The target is the alpha subunit of prefoldin, a molecular chaperone, from Thermogymnomonas acidicola. The site is a helical surface running from about residue 104 to residue 123, together with a patch of the N-terminal helix. It mixes charged side chains with small and hydrophobic ones.

Target sequence: MAGEEQVDVAEQIQYIKGLIDTTEAQIQVLSRALEDMIRARSILEDASLRSSKSLRVSIGAGIYVDAKLNLEEKVMVPIGSDTYIQESAEDAVKRLKSNEEEVKDSLGRLYAQRDELTIRYNNLLALVQASAQGR

Starting binder, a 117-residue nanobody: QVQLVESGGGLVQAGGSLRLSCAASGITVGDVGMAWYRQDPGKQRALVARIILLDYAVYDDSVKGRFTISRDNAKNTVHLQMNSLKPEDTAVYYCNAVDSGSLLQYWGQGTQVTVSS

Modelled complex:
């Protein structure tokens, strides 16, 4: 039954590698969402953009235009299910801070999961390598 | 070559404090998972604390509120601040690094912590 046990360990290694890859993909999605939220909040919080300073805005095809933001009016904020509300920039900042914390907590759990899976993967590989060298 | 070197262990009375340090070379502590494990006499190593990206930390229940793991990226070191020490905290403490990109883990040689009653 040694050959059947070795195949079972190889299947476990492959399964754990798949879980690591899935976890990494989830991390990448959430990391990009977090970066996007931080950038949006930074713009909404920038006092110089509330006055006369402009910023460059992409309009596609690598083309940028200078634009001035109207932050004295309400901003349009997504709240899920293709639904938007209008709220002050200050309230949008509060919403973004709350959402950022939720994403940071989820990222923390995903990083912990990735490290635990990596440890399991590494330990299984070491077991297989030790058995092969013992032959 | 990756190398982890622990320091800061020693003898301390119950209720006292110690600060463990782990100096890393061959890896950047900000890019990998860093942890402290302990080994009691006759037992296997057990997780004490782990630090993850954004300085998010996970602790064993027995040390929550008493121990703090932290990272110094400029010095490439990881620390374990151990407060309100108990005789039960007596063990060899090991620094651990987990590199998910290479799927490898690394260990230091350990530092002895002894808490007298």
């Amino acid at each position: 039954m040694a050959g059947e046990e070795q195949v079972d360990v190889a299947e476990q290694i492959q399964y754990i590698k798949g879980l690591i890859d899935t976890t990494e993909a989830q991390i990448q999605v959430l990391s990009r969402a977090l970066e996007d939220m931080i950038r949006a909040r930074s713009i909404l919080e920038d006092a110089s953009l509330r006055s006369s300073k402009s910023l460059r805005v992409s309009i596609g095809a690598g083309i940028y235009v200078d634009a001035k933001l109207n932050l004295e009016e309400k901003v349009m904020v997504p709240i899920g299910s293709d639904t938007y509300i209008q709220e002050s920039a200050e309230d949008a900042v509060k919403r973004l801070k709350s959402n950022e914390e939720e994403v940071k907590d989820s990222l923390g759990r995903l990083y912990a999961q990735r490290d635990e899976l990596t440890i399991r993967y590494n330990n299984l590989l070491a077991l297989v390598q030790a058995s092969a060298q013992g032959r | 070559q990756v190398q982890l070197v622990e320091s800061g262990g020693g003898l301390v009375q119950a209720g006292g404090s110690l600060r463990l340090s782990c100096a890393a070379s061959g890896i950047t502590v900000g890019d990998v998972g860093m942890a402290w494990y302990r080994q009691d006499p006759g037992k296997q190593r057990a997780l004490v604390a782990r630090i993850i990206l954004l300085d998010y930390a996970v602790y064993d229940d027995s040390v929550k509120g008493r121990f703090t793991i932290s990272r110094d990226n400029a010095k490439n070191t990881v620390h374990l601040q151990m407060n309100s020490l108990k005789p039960e905290d007596t063990a060899v403490y090991y620094c651990n690094a987990v590199d998910s990109g290479s799927l490898l883990q690394y260990w230091g040689q350990g530092t002895q912590v002894t808490v007298s009653s």

All structures and binding effects here are computed estimates, not measurements. Numbering is sequential along each chain and follows no antibody scheme.

The nanobody starts with its CDR2 loop against the target's K104, G108, Y111 and A112, while CDR3 covers the stretch from R114 to N123 and reaches K17 and I20. Each mutant is made from, and compared with, the best design so far, which we call the working design.

## Mutant 1: L103R/L104F

How does predicted affinity change with L103R/L104F?

Prediction: It falls, and no reliable pose emerges. In CDR3, L103 rests against the target's K17, I20, T118 and Y121, and its backbone hydrogen-bonds to N122. Arginine would bring positive charge to a largely hydrophobic patch beside a lysine, a plausible mismatch. Binder L104 only grazes the target, but the bulkier phenylalanine could also contribute.

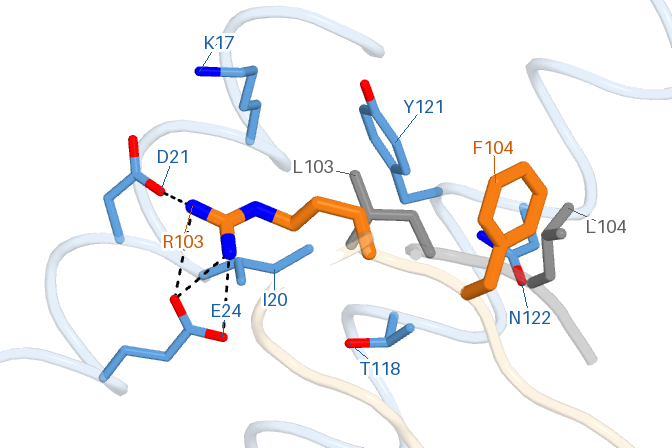
L103R/L104F near the target's K17, I20, Y121 and N122, with old side chains gray, new ones orange and target residues blue. The close-ups each come from a single predicted structure, whose polar contacts are dashed; the discussion ignores those that don't recur across predictions.

## Mutant 2: Y56R/L104F

Which way does binding move with Y56R/L104F?

Prediction: Downward, with the binder's placement uncertain. Y56 in CDR2 lies over the target's G108, where the lack of a side chain lets a flat ring approach the helix. Flexible arginine may cover that spot less well, though L104F again clouds the cause.

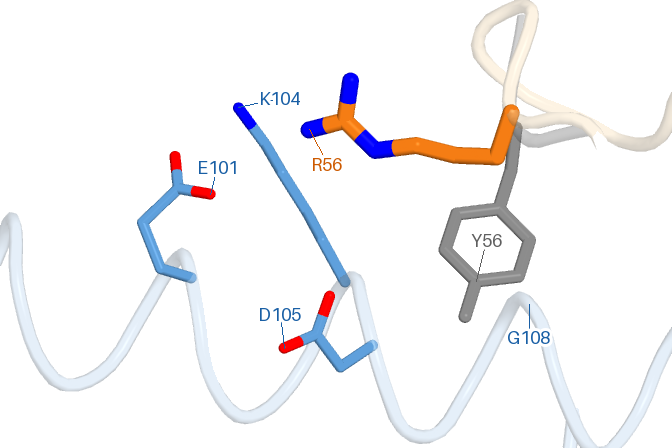
Y56R, overlaid on the earlier pose, near the target's K104, D105 and G108.

## Mutant 3: Y56A/V98A

Does Y56A/V98A hurt binding?

Prediction: Yes, it hurts, and the modelled complex becomes unreliable. Besides removing the ring over the target's G108, this mutant trims CDR3's V98, which sits among the target's D115, T118 and I119. Alanines probably leave gaps under both loops.

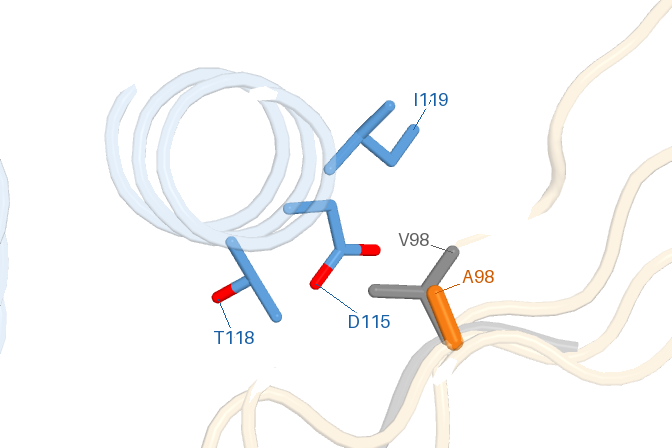
V98A, overlaid on the earlier pose, with the target's D115, T118 and I119.

## Mutant 4: L53I/S100R

What does L53I/S100R do to predicted affinity?

Prediction: It drops, with no dependable pose. CDR2's L53 leans on the target's Y111, while CDR3's S100 hydrogen-bonds to R114, D115 and T118. Arginine may be too long for that polar niche and could repel R114. Isoleucine, branching nearer the backbone, may also fit Y111 differently.

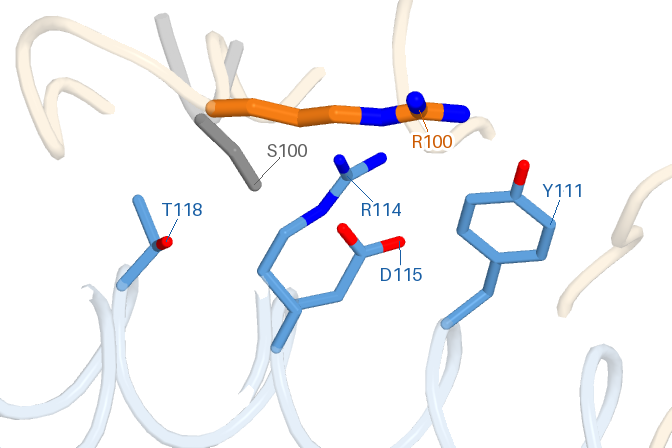
S100R, overlaid on the earlier pose, near the target's R114, D115 and T118.

## Mutant 5: S102R/Q105T

In which direction does S102R/Q105T shift binding?

Prediction: Upward, and this becomes the working design. In CDR3, Q105 touched the target's I119 and hydrogen-bonded to N122 and N123. The shorter threonine gives up those bonds and nestles against T118, I119 and N122. Binder position 102 makes no lasting contact as either serine or arginine.

Elsewhere, the binder's R50 gains contact with the target's A112, while S100 loses its hydrogen bonds to D115 and T118. Closer packing may outweigh the lost bonds, but neither substitution is tested alone.

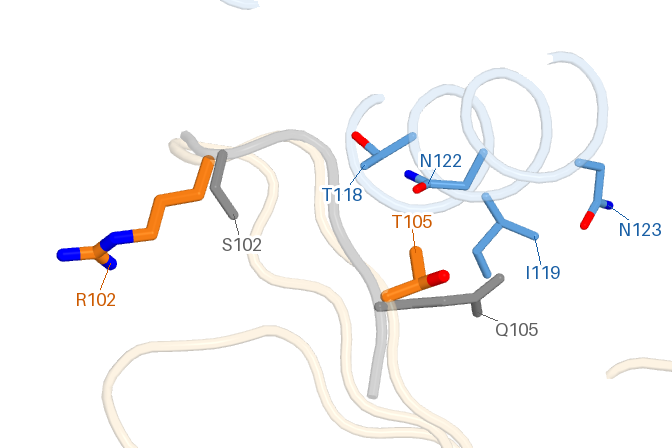
Q105T and S102R, shown with the target's T118, I119, N122 and N123.

## Mutant 6: R50S/L54K

Is R50S/L54K harmful to binding?

Prediction: Yes, severely, and no trustworthy pose is found. CDR2's R50 lies against the target's A112 and D115, and serine offers neither its reach nor a charge to complement the aspartate. L54 has no persistent contact in the working design, so R50S is the likelier cause, although the added lysine may matter too.

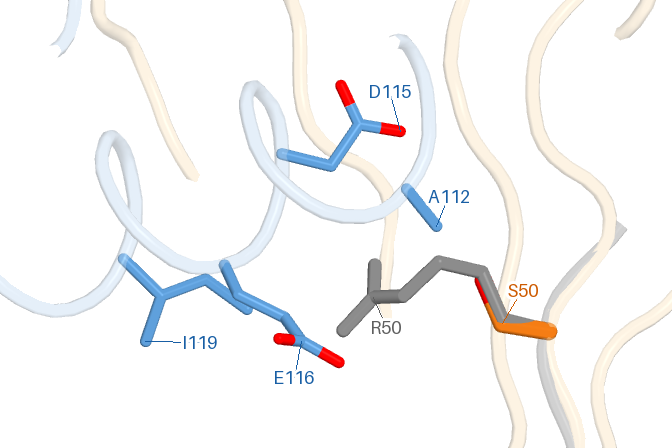
R50S, overlaid on the earlier pose, near the target's A112, D115 and E116.

## Mutant 7: L53Y/T105P

How does predicted affinity respond to L53Y/T105P?

Prediction: It falls sharply, leaving the pose in doubt. Tyrosine may be too bulky where L53 meets the target's Y111. Proline replaces the threonine lying against the target's T118, I119 and N122, and its constrained backbone could distort the end of CDR3.

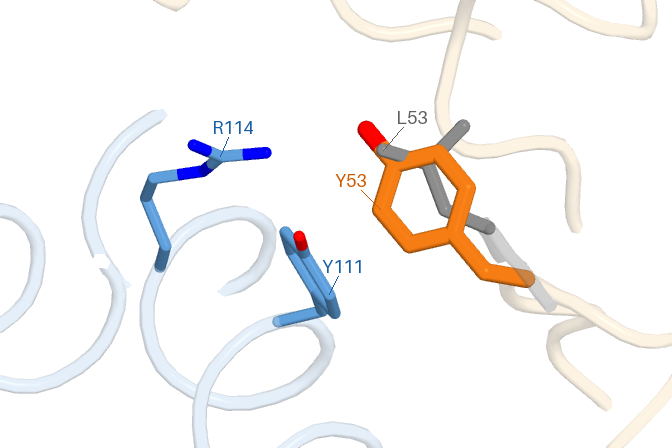
L53Y, overlaid on the earlier pose, beside the target's Y111 and R114.

## Mutant 8: V98Q/D99H

Does binding go up or down with V98Q/D99H?

Prediction: Far down, with no convincing complex. Glutamine puts a longer, polar side chain where compact V98 fits against the target's D115, T118 and I119. D99 merely brushes T118, though replacing it might alter CDR3's shape.

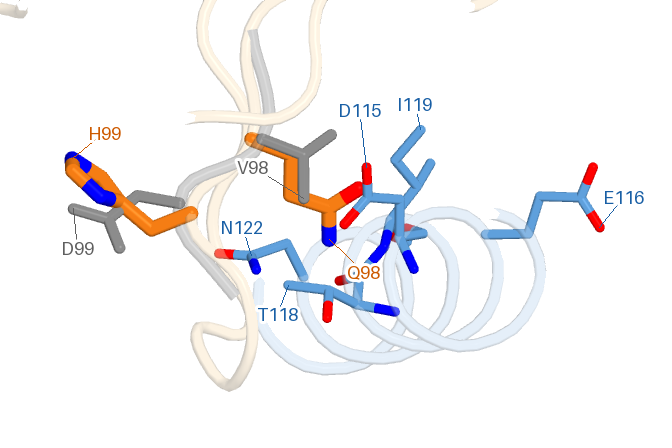
V98Q/D99H, overlaid on the earlier pose, near the target's D115, T118 and I119.

## Mutant 9: Y56K/D99F/L103I

Does Y56K/D99F/L103I weaken binding?

Prediction: Yes, greatly, and the placement is unreliable. Y56 now hydrogen-bonds to the target's D105 as well as covering G108. Lysine could in principle pair with D105, but lacks the ring. Meanwhile, D99F adds bulk at the edge of the interface, and L103I reshapes the side chain facing the target's K17, I20 and Y121. Any of these could be responsible.

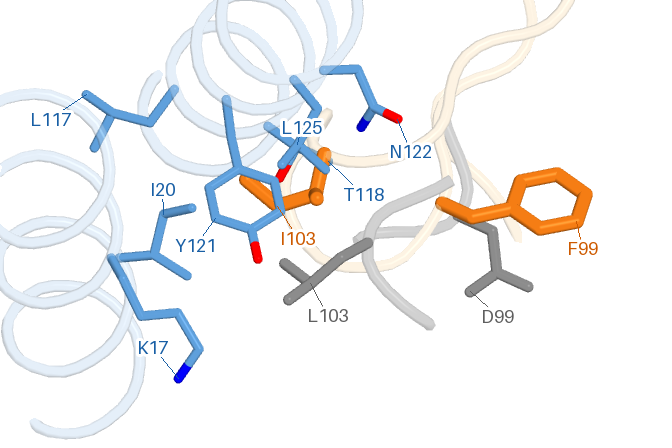
L103I and D99F, overlaid on the earlier pose, near the target's I20, T118 and Y121.

## Mutant 10: L54W/A57I

What happens to predicted affinity with L54W/A57I?

Prediction: It rises, and both substitutions enter the working design. Where L54 had no stable contact, tryptophan reaches the target's L34, L107 and Y111. Covering this hydrophobic patch is a reasonable explanation for the gain. Neighboring CDR2 position 57 has no regular contact before or after, so any effect of isoleucine is probably indirect.

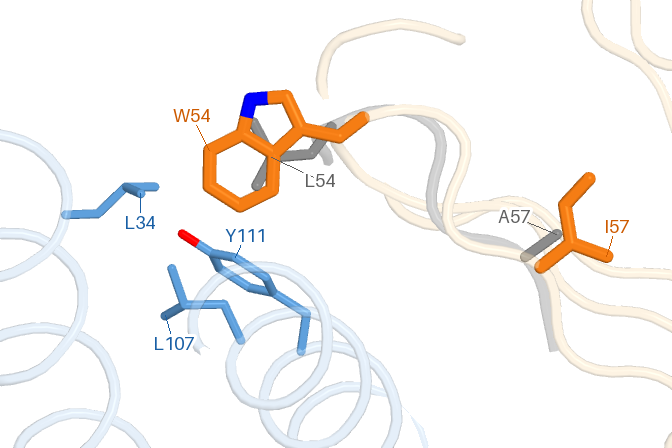
L54W/A57I, shown with the target's L34, L107 and Y111.

## Mutant 11: I52V/S100F/L104F

Which way does I52V/S100F/L104F move binding?

Prediction: Steeply downward, without a credible pose. In the working design, S100 touches the target's R114 and hydrogen-bonds to D115. Phenylalanine removes the hydroxyl and likely crowds that spot. I52V trims a CDR2 side chain facing the target's G108, Y111 and A112, and L104F appears in another losing mutant, so the blame cannot be divided.

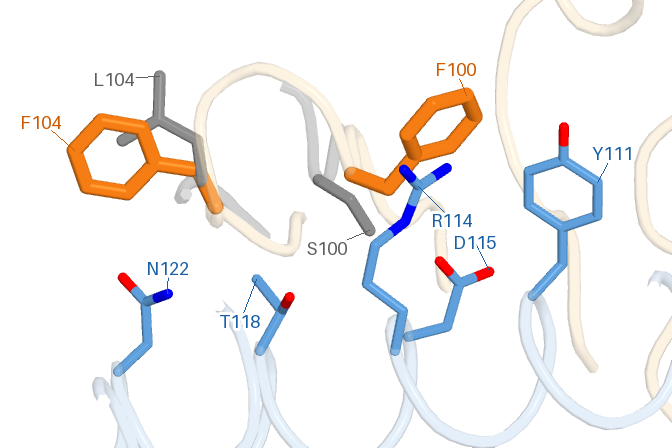
S100F/L104F, overlaid on the earlier pose, near the target's R114, D115, T118 and N122.

## Mutant 12: I52A/W54L/T105N

Does I52A/W54L/T105N hurt binding?

Prediction: No, it helps, and this is the new working design. Each substituted residue actually touches less of the target. A52 keeps Y111 and A112 but loses G108, L54 keeps L107 and Y111 but loses L34, and N105 retains only I119.

The binder's Y56, however, gains contact with the target's A112. Smaller side chains may let CDR2 settle more comfortably on the helix, though the contacts do not fully explain the gain. Evidently position 52 need not be large, and tryptophan at 54 is dispensable.

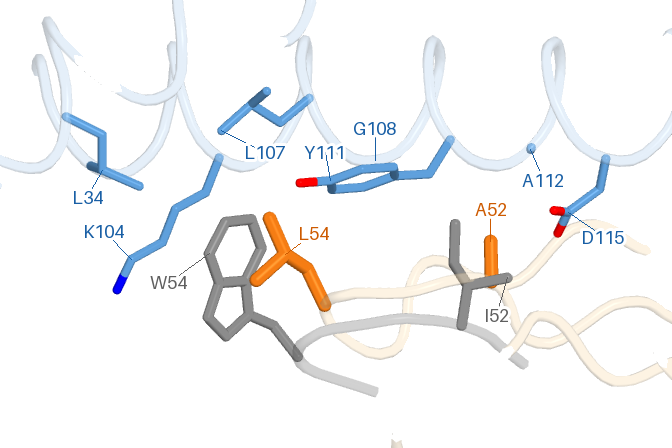
I52A/W54L near the target's L34, L107, G108, Y111 and A112.

## Mutant 13: G33Y/L104A/N105L

How does G33Y/L104A/N105L affect predicted affinity?

Prediction: It falls a long way, and the pose is uncertain. G33 in CDR1 just skims the target's D115, where there may be no room for tyrosine. L104A shortens a marginal contact, and N105L changes the side chain against the target's I119. Leucine seems a reasonable partner for isoleucine, which makes crowding at 33 the more tempting explanation.

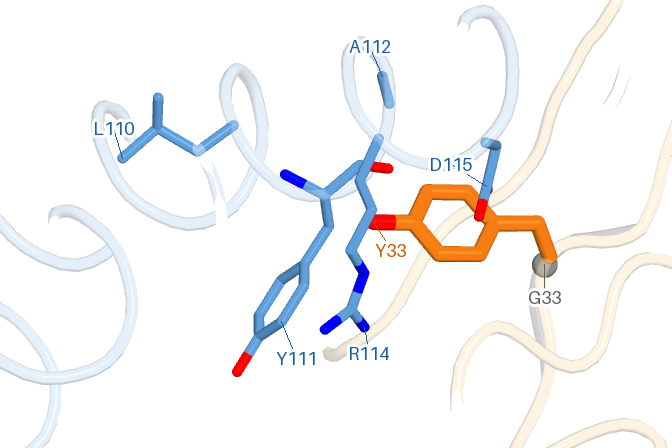
G33Y, overlaid on the earlier pose, near the target's Y111, R114 and D115.

## Mutant 14: L53Q/Y56Q

In which direction does binding go with L53Q/Y56Q?

Prediction: Strongly downward. Q53 still touches the target's Y111 and adds a hydrogen bond to R114. Q56 keeps tyrosine's contacts with G108 and R109 but loses A112. Over in CDR3, S100 loses the hydrogen bonds to the target's D115 and T118 that it has in the working design. The new bond apparently cannot repay these losses and the reduced hydrophobic surface.

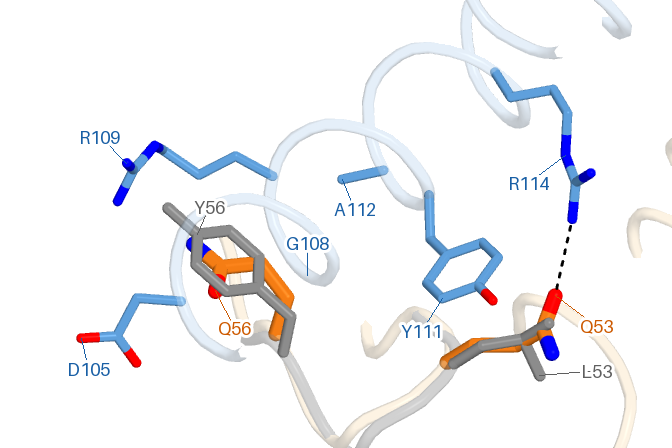
Y56Q and L53Q with the target's G108, R109, Y111, A112 and R114.

## Mutant 15: A52P/L53Y/L103T

Is binding impaired by A52P/L53Y/L103T?

Prediction: Yes, badly, and no firm pose remains. Proline could strain CDR2 where A52 meets the target's Y111 and A112, and L53Y again adds bulk next door. Threonine is shorter and more polar than L103, so it probably covers the target's I20 and Y121 poorly.

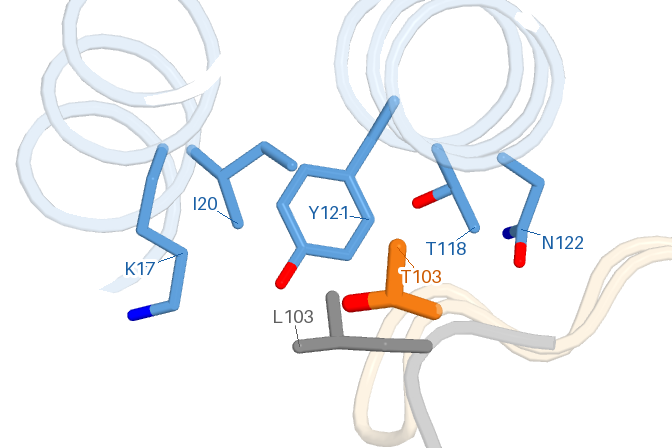
L103T, overlaid on the earlier pose, near the target's K17, I20 and Y121.

## Mutant 16: Y56N/S100N/L103P

What change in predicted affinity follows Y56N/S100N/L103P?

Prediction: A large fall, with the complex unresolved. Y56N removes the ring spanning the target's G108, R109 and A112. Asparagine at 100 is still polar but may not reproduce serine's bonds to D115 and T118. Proline at 103 sacrifices leucine's reach and could disrupt the backbone hydrogen bond to the target's N122.

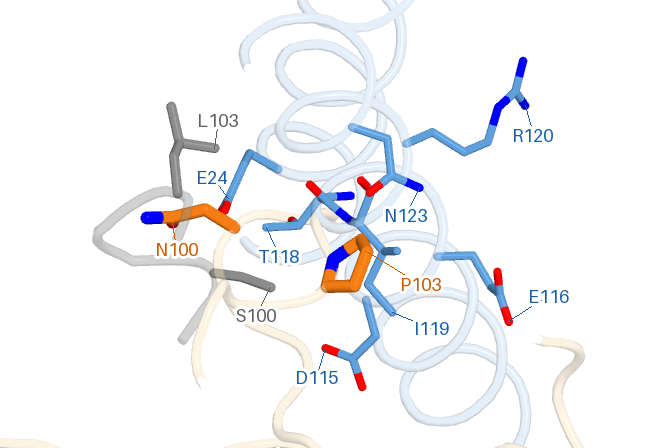
S100N/L103P, overlaid on the earlier pose, with the target's D115, T118 and I119.

## Mutant 17: R50L/Y56N

Does R50L/Y56N move binding up or down?

Prediction: Down, and the nanobody adopts a different pose. In the working design, R50 forms a salt bridge with the target's D115, and Y56 lies along the same helix. In the mutant, L50 instead meets the target's A25, Q26 and V29, and N56 touches A33. Losing both the charge pair and the ring may remove what held CDR2 at its original site.

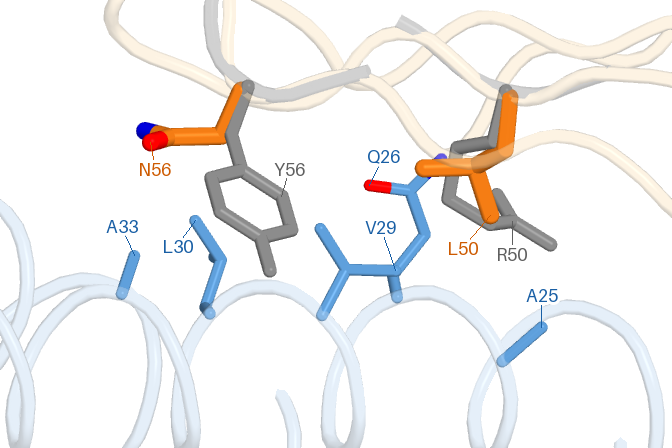
R50L/Y56N with the target's A25, Q26, V29 and A33, the old binder overlaid on the new pose.

## What the target wants

The best design overall is mutant 12, which differs from the start by I52A/A57I/S102R/Q105N. Its predicted binding is far better than the starting nanobody's, and its interface is modelled with confidence.

Final sequence: QVQLVESGGGLVQAGGSLRLSCAASGITVGDVGMAWYRQDPGKQRALVARIALLDYIVYDDSVKGRFTISRDNAKNTVHLQMNSLKPEDTAVYYCNAVDSGRLLNYWGQGTQVTVSS

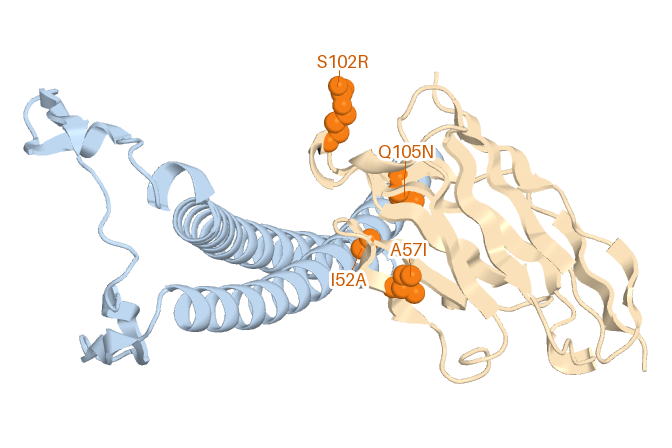
The whole final complex, with the target pale blue, the binder pale orange and side chains that differ from the start as orange spheres.

Because every mutant combines substitutions, preferences at single positions remain inferences. In CDR2, the predictions favor arginine at 50 to pair with the target's D115, and tyrosine at 56 lying over G108, R109 and A112. Around the target's Y111, they favor a small alanine at 52 and leucines at 53 and 54, with L54 also reaching L107.

In CDR3, they favor compact valine at 98 against the target's D115, T118 and I119, and small, polar serine at 100 bonding to D115 and T118. Leucine at 103 covers the target's K17, I20 and Y121 while its backbone bonds to N122. A modest polar residue, asparagine or threonine, suits 105 beside the target's I119, which framework Y37 also touches. The binder's I57 and R102 are carried along with no demonstrated role.

The predictions argue against replacing R50, Y56, V98, S100 or L103, adding aromatic bulk at 33, 53, 99 or 104, and introducing prolines into the contacting loops. They favor a close fit along the helix over simply adding larger side chains or new hydrogen bonds.